# Substitutions in a minibinder against a phage tail tube domain protein

The target was a lambda phage tail tube protein N-terminal domain-containing protein from Alphaproteobacteria.

Target sequence: MATEAAIGHGTIFAVLTTPPSTFTDIAEVTSITPPSLARDAIDATHMNSPDQWREFIGGLKDGGEVSIELNYVPGSATSVLLIGEIAQAAERTYRITFTDTTTWVFDGIMTGFESEVPVDDKMTATATFKVTGEPVLTAA

Starting minibinder sequence: SKIDEIKRLVEEQKEEAKFDKSKAEMNKTFHKYQIKVVAVLKEMGILDQVMEEFAVKQAENPTDDQYELLLDLLEIAREVYKRNQ

Modelled complex:
Amino acid sequence: MATEAAIGHGTIFAVLTTPPSTFTDIAEVTSITPPSLARDAIDATHMNSPDQWREFIGGLKDGGEVSIELNYVPGSATSVLLIGEIAQAAERTYRITFTDTTTWVFDGIMTGFESEVPVDDKMTATATFKVTGEPVLTAA
Amino acid sequence: SKIDEIKRLVEEQKEEAKFDKSKAEMNKTFHKYQIKVVAVLKEMGILDQVMEEFAVKQAENPTDDQYELLLDLLEIAREVYKRNQ
Repeated sequence: MATEAAIGHGTIFAVLTTPPSTFTDIAEVTSITPPSLARDAIDATHMNSPDQWREFIGGLKDGGEVSIELNYVPGSATSVLLIGEIAQAAERTYRITFTDTTTWVFDGIMTGFESEVPVDDKMTATATFKVTGEPVLTAA
Repeated sequence: SKIDEIKRLVEEQKEEAKFDKSKAEMNKTFHKYQIKVVAVLKEMGILDQVMEEFAVKQAENPTDDQYELLLDLLEIAREVYKRNQ
């Protein structure tokens, strides 16, 4: 596969807005923290280890909770969608698309949200999910 | 009414934003009010439906004007509330 790394592209978090397959992008993902007691956060913005990600997805089938760190632009339509998902805490289908085009699709409930509004225009946040179905990882 | 409360919040956001001196402060003001509007939509029991319709509207007619985004939530809320009667 002739894949070029795209500078400026991040890992993208999306929510299924029109079944069966229409996802709306919400935010850039910078890190994914699995539910294990001793695991380090996985750097979602760089493709460091496909085996690391496969192990992470396998672990989620057993544990069911994950934390995702996000960058997004406050005051955008996607920030409204993100806040709405956090407030409703309803089961949704989500997708993370990694920079190598690998996708992770999962059903989950967003159970937590912690945000900071820095001095600049960029908001950072940590969203926590209870994963409710078997995640599907689709390699590039 | 809850719809009137959302309208008040949207107008308050617009008025407060007039005094913001930076983009970061404008974004902070917007974030504060979007949380409040969403909380009212949740109290009304229509948050899911409003958010789904908002996503469709933004896909069809995108905007990044902060006041317009809150107005879109209000208008969708009015329509959803009317249909649920």

All structures and changes in binding described here were computed predictions rather than laboratory measurements.

## 1. D48->K

D48->K, in the binder's third helix, made the modelled interaction far stronger. The starting design could not be placed reliably on the target, whereas this variant could, with K48 just grazing target Q88 and R92. Such marginal contacts do not explain the gain, especially as lysine and arginine carry the same charge. The variant became the baseline.

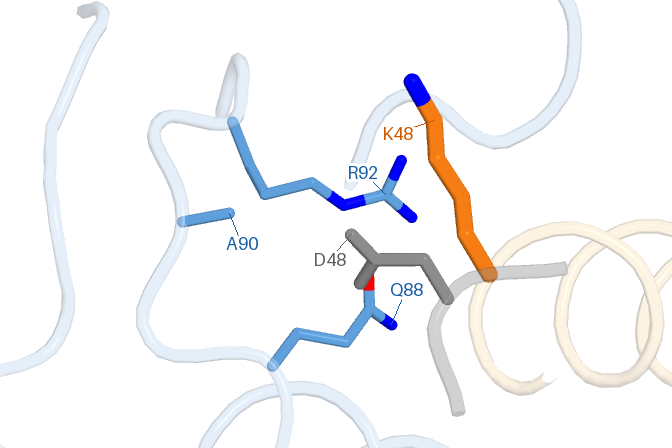
D48->K, with the old side chain in gray, the new one in orange, and target Q88, A90 and R92 in blue. Only one of the repeated predictions is pictured each time, with dashes for its possible hydrogen bonds; the text follows the consensus of the predictions, so the two can differ.

## 2. L47->H

With L47->H, one position earlier in the same helix, computed binding went down sharply. Leucine had rested against target A87 and Q88, and with histidine there was no longer a dependable binding arrangement. A polar ring was probably a poor replacement for aliphatic packing at this end of the target helix. L47 stayed.

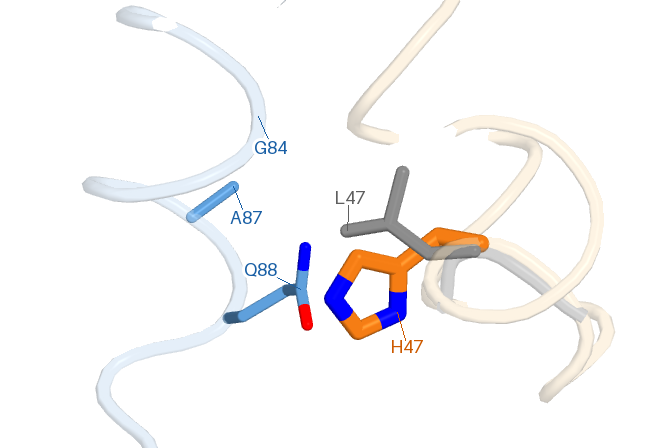
L47->H laid onto the baseline pose, with target G84, A87 and Q88.

## 3. N27->L

The second-helix substitution N27->L came out behind in the prediction. Asparagine had contacted target loop residues P74 and P118. Leucine kept P74 and exchanged P118 for D121, which also formed a salt bridge with binder K23. Putting a purely nonpolar side chain beside an acidic group may have cost more than that bridge returned. The baseline kept N27.

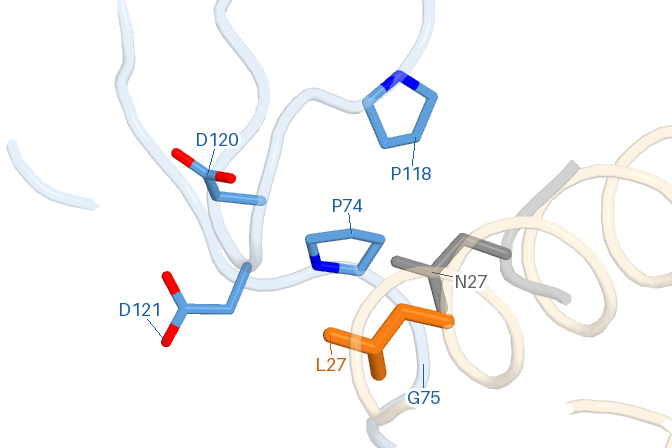
N27->L with target P74, G75, P118, D120 and D121.

## 4. Q34->W

Q34->W, further along the second helix, was predicted to be strongly deleterious. Glutamine had lain against target V80 and I83 and hydrogen-bonded to the V80 backbone. The tryptophan variant had no reliable placement, which suggests that its large, rigid ring did not fit so close to the target helix. It was set aside.

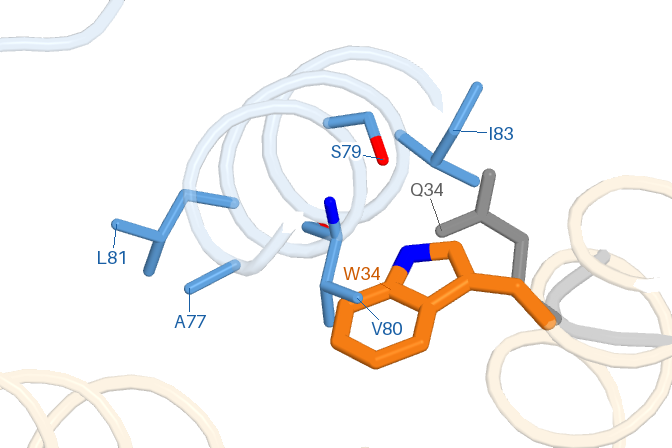
Q34->W overlaid on the baseline pose, with target A77, S79, V80, L81 and I83.

## 5. Q34->V

Q34->V, at the same position, came out ahead in the prediction. Valine gave up the backbone hydrogen bond but still touched target V80 and I83. Elsewhere, binder N27 gained contact with target G75, binder I35 with target I83, and binder E52 with target T17. A compact hydrophobic residue plausibly matched this nonpolar patch and let its neighbors settle closer. V34 joined K48 in the baseline.

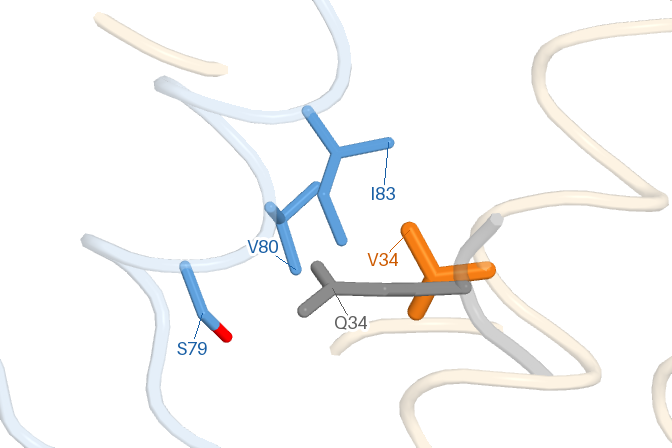
Q34->V with target S79, V80 and I83.

## 6. L69->K

The variant carrying L69->K, in the fourth helix, was expected to be a much weaker binder. Lysine met target S76 and A77, just as leucine had. Binder A24 and A55 gained contacts with target V119 and L81, respectively, while target G75 lost its packing with binder N27 and its backbone hydrogen bond with binder Q66. The penalty may have come from partly burying a charge against residues that could not neutralize it. L69 was retained.

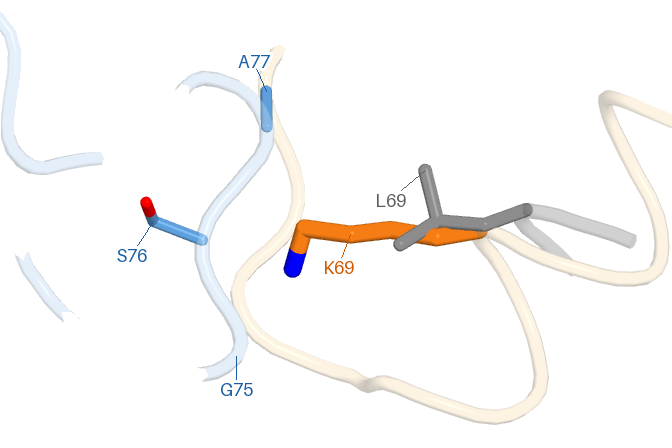
L69->K with target G75, S76 and A77.

## 7. V34->Y

V34->Y made the modelled interaction far weaker. Valine had fitted against target V80 and I83, but tyrosine left the complex without a trustworthy arrangement. Together with the tryptophan result, this pointed to a size limit: position 34 appeared to have room for valine or a flexible glutamine, but not a bulky aromatic ring. The baseline kept V34.

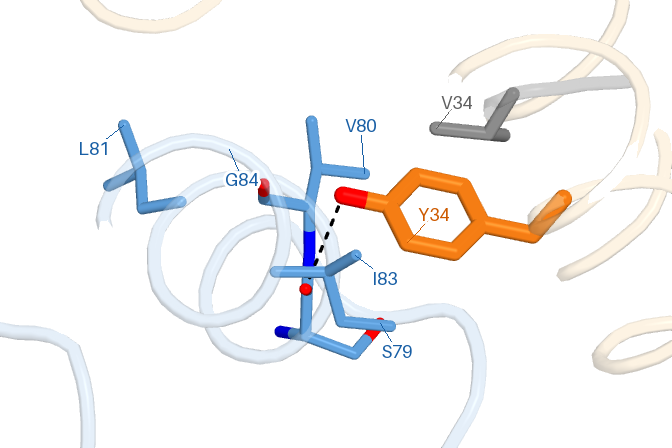
V34->Y with target S79, V80, L81, I83 and G84.

## 8. N27->Y

N27->Y was predicted to be neutral. Asparagine had touched target P74 and G75 in this baseline, and tyrosine touched P74 and P118. Binder A55 and V56 picked up target L81 and T17, respectively, while the hydrogen bond from binder Q66 to target G75 disappeared. These shifts may have offset one another, and the substitution was not carried forward.

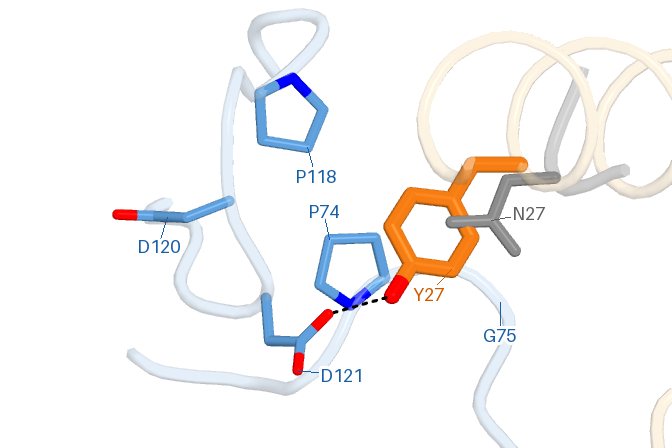
N27->Y with target P74, G75, P118, D120 and D121.

## 9. N27->H

Computed binding stayed about level with N27->H. Histidine leaned on target P74 and hydrogen-bonded to its backbone, without asparagine's G75 contact. The surrounding contacts shifted as they had with tyrosine, and binder E52 also packed against target R92. Histidine and tyrosine both have a polar group, which may be why they were tolerated where leucine was not. N27 remained.

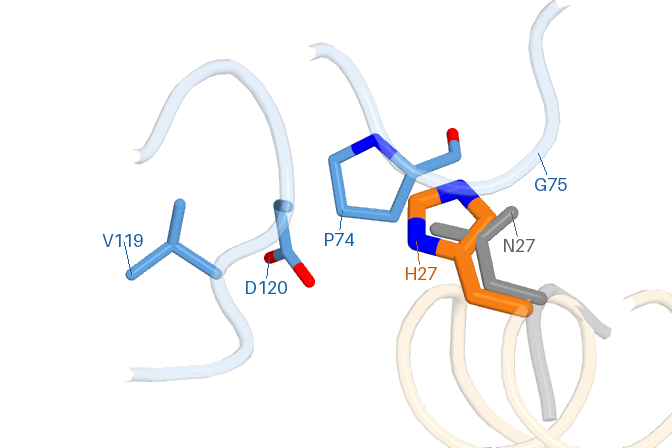
N27->H with target P74, G75, V119 and D120.

## 10. V56->K

V56->K, in the third helix, left the modelled interaction about as strong as before. Valine had only brushed target strand residues T17 and T24. The longer lysine lay against T17 and hydrogen-bonded to target T18, while binder N27 lost contact with target G75. Hydrogen bonds at an interface's rim compete with water, so this one may have been worth little. The baseline was unchanged.

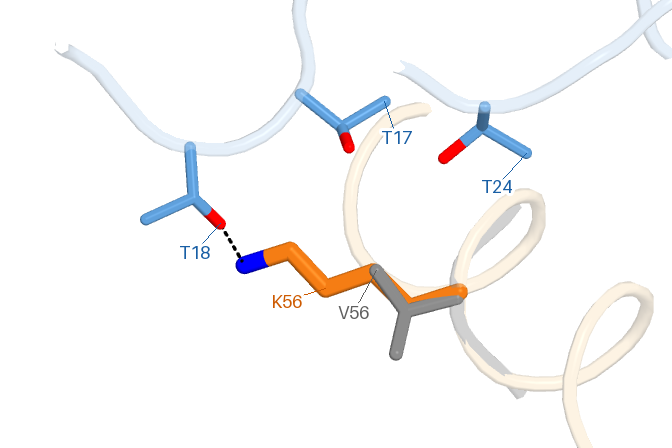
V56->K with target T17, T18 and T24.

## 11. I35->W + E52->D + D64->E

The combination I35->W + E52->D + D64->E was predicted to be beneficial. In the second helix, tryptophan kept isoleucine's contact with target I83 and also reached I86. In the third, aspartate preserved glutamate's packing against target T17 and its salt bridge with R92. Binder loop position 64 had no consistent target contact before or after. Binder H31 gained a hydrogen bond to target S79, and binder V38 drew away from target I83.

Wider hydrophobic coverage by W35 is a plausible explanation, but no variant separated the three substitutions. All three entered the baseline.

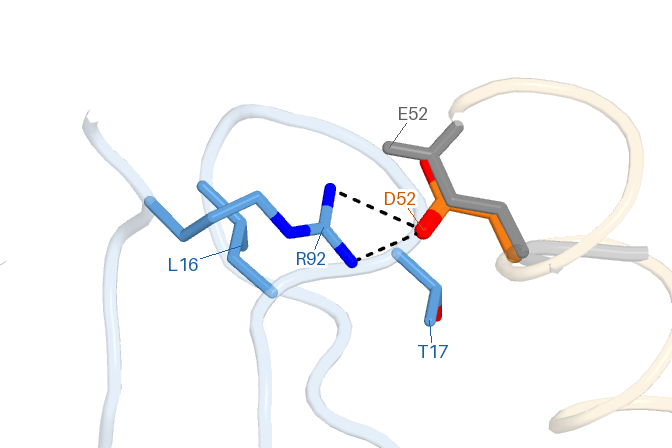
E52->D with target L16, T17 and R92.

## 12. F54->L

The third-helix substitution F54->L came out roughly even in the prediction. Leucine covered target V80 and L81 as phenylalanine had, suggesting that hydrophobic character mattered more here than an aromatic ring. Binder A55 gained contact with target L81, binder L73 lost target V80, and binder D52 came near the similarly charged target E85. F54 was kept.

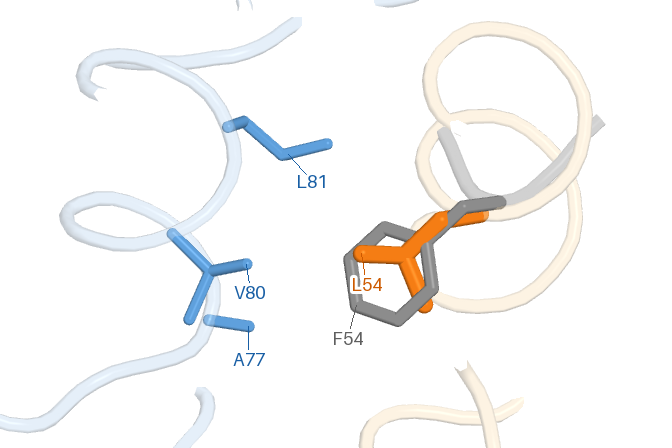
F54->L with target A77, V80 and L81.

## 13. F30->P + H31->Y + L69->F

With F30->P + H31->Y + L69->F, computed binding fell steeply. In the baseline, F30 had contacted target G75 and V80, and L69 target S76 and A77. H31 had nestled against target P74, G75 and S79, with hydrogen bonds to S79 and the G75 backbone. The variant could not be positioned with confidence.

Proline may have disrupted the second helix, tyrosine may have broken histidine's hydrogen bonds, or phenylalanine may have crowded its site. Their effects could not be separated, and none was adopted.

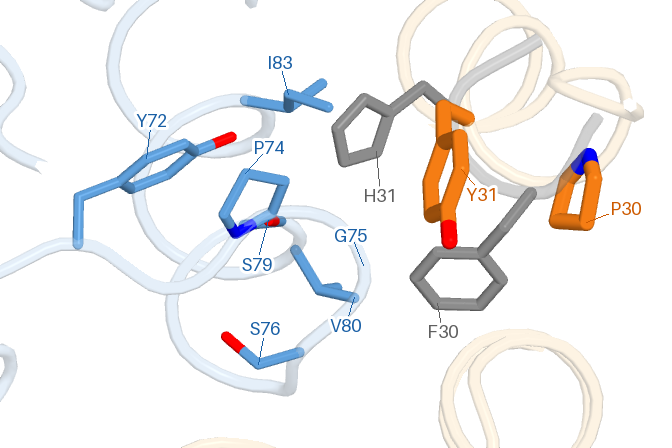
H31->Y and F30->P laid onto the baseline pose, with target Y72, P74, G75, S76, S79, V80 and I83.

## 14. V56->Q

The V56->Q variant was expected to bind about as well as the baseline. Where valine had hardly reached the target, glutamine packed against target T17 and hydrogen-bonded to both T17 and T18. As with lysine, extra polar contacts at this edge brought no clear predicted benefit, and V56 stayed.

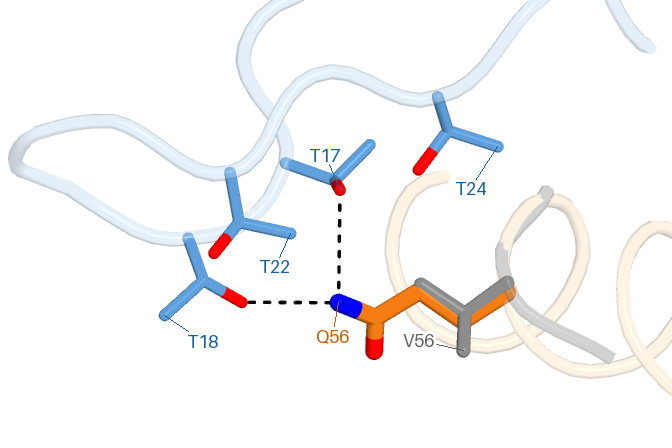
V56->Q with target T17, T18, T22 and T24.

## 15. L47->K + D52->E + F54->D

L47->K + D52->E + F54->D, all in the third helix, came out far behind in the prediction. No reliable complex remained. Previously, L47 had met target A87 and Q88, D52 target T17 and R92, and F54 target V80 and L81. Earlier baselines had accommodated glutamate at 52, so the likelier cause was charge at one or both hydrophobic positions, although neither substitution was tested alone. The variant was dropped.

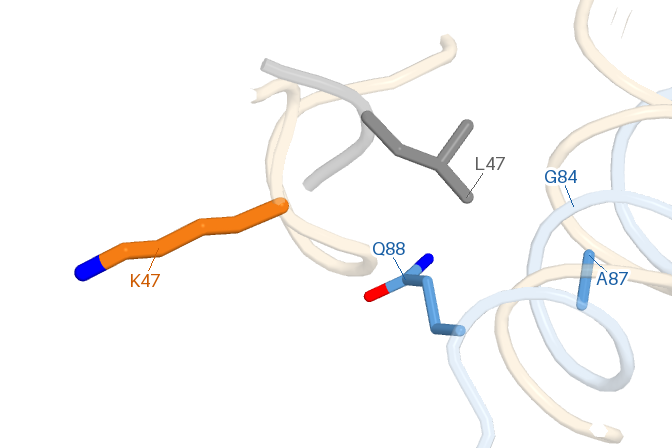
L47->K overlaid on the baseline pose, with target G84, A87 and Q88.

## 16. A55->F + V56->Q + Q58->M

Another third-helix set, A55->F + V56->Q + Q58->M, was predicted to be highly deleterious. Alanine had touched only target T24, whereas phenylalanine spread across V15, T17, T24, I26, L81 and E85. Binder Q56 made no lasting contact, M58 kept glutamine's contact with target A77, and D52 lost its packing against target T17.

Since V56->Q alone had been neutral, suspicion fell on the other substitutions or the combination. The ring's many contacts may have reflected crowding rather than a good fit, but the contacts did not settle the cause. The baseline stood.

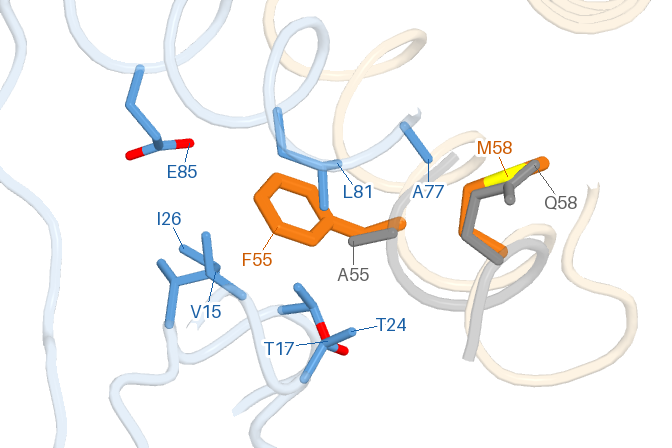
A55->F and Q58->M with target V15, T17, T24, I26, A77, L81 and E85.

## 17. V38->M

V38->M, in the second helix, made little difference to computed binding. Valine had only skimmed target I83 and A87, while methionine rested on G84 and A87, and binder H31 gained contact with target I83. There seemed to be room for the longer side chain but little need for it, and it was not kept.

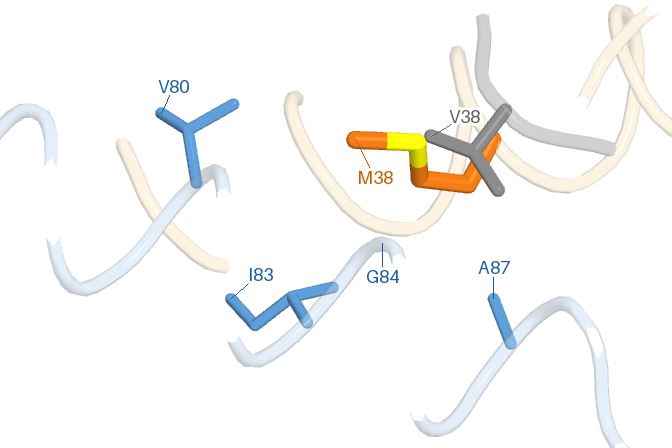
V38->M with target V80, I83, G84 and A87.

## What this target wants from a binder

The best design overall was variant 11, which carried Q34->V + I35->W + D48->K + E52->D + D64->E and was expected to be a far stronger binder than the start.

Final sequence: SKIDEIKRLVEEQKEEAKFDKSKAEMNKTFHKYVWKVVAVLKEMGILKQVMDEFAVKQAENPTEDQYELLLDLLEIAREVYKRNQ

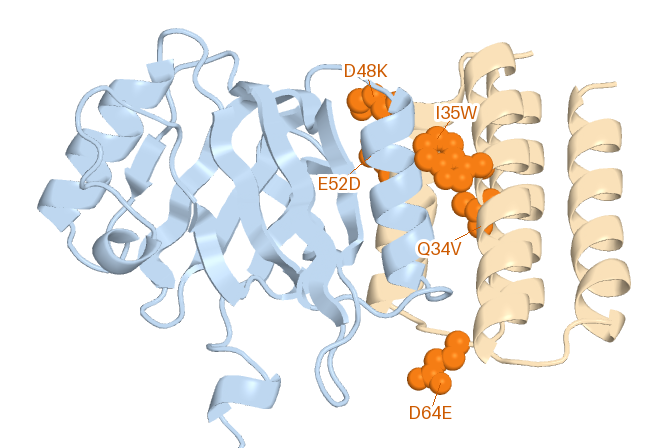
The whole final complex, with the target in pale blue, the binder in pale orange, and side chains that differ from the start as orange spheres.

The predictions favored hydrophobic coverage of the target helix running from A77 to Q88. On the binder, that meant a compact valine at 34, leucines at 47 and 69, and phenylalanine or leucine at 54. Binder F30, M51 and L73 also gathered around target V80, and W35, favored as part of a combination, extended the patch to target I86.

Polar contacts bordered this patch in the final model: binder H31 hydrogen-bonded to target G75 and S79, binder K42 and Q66 to the backbones of target A87 and G75, respectively, and an acidic residue at 52 paired with target R92. Lysine was strongly preferred to aspartate at binder position 48, for reasons the contacts left unexplained. Position 27 accepted the side chains tried that had a polar group, while added contacts at 38 and 56 made little difference.

The predictions argued against large aromatics at binder position 34, histidine at 47, lysine at 69 and leucine at 27. They also disfavored combinations that put proline into the second helix, charges at 47 and 54, or a bulky ring at 55. Matching each site's size and polarity appeared to matter more than simply adding contacts.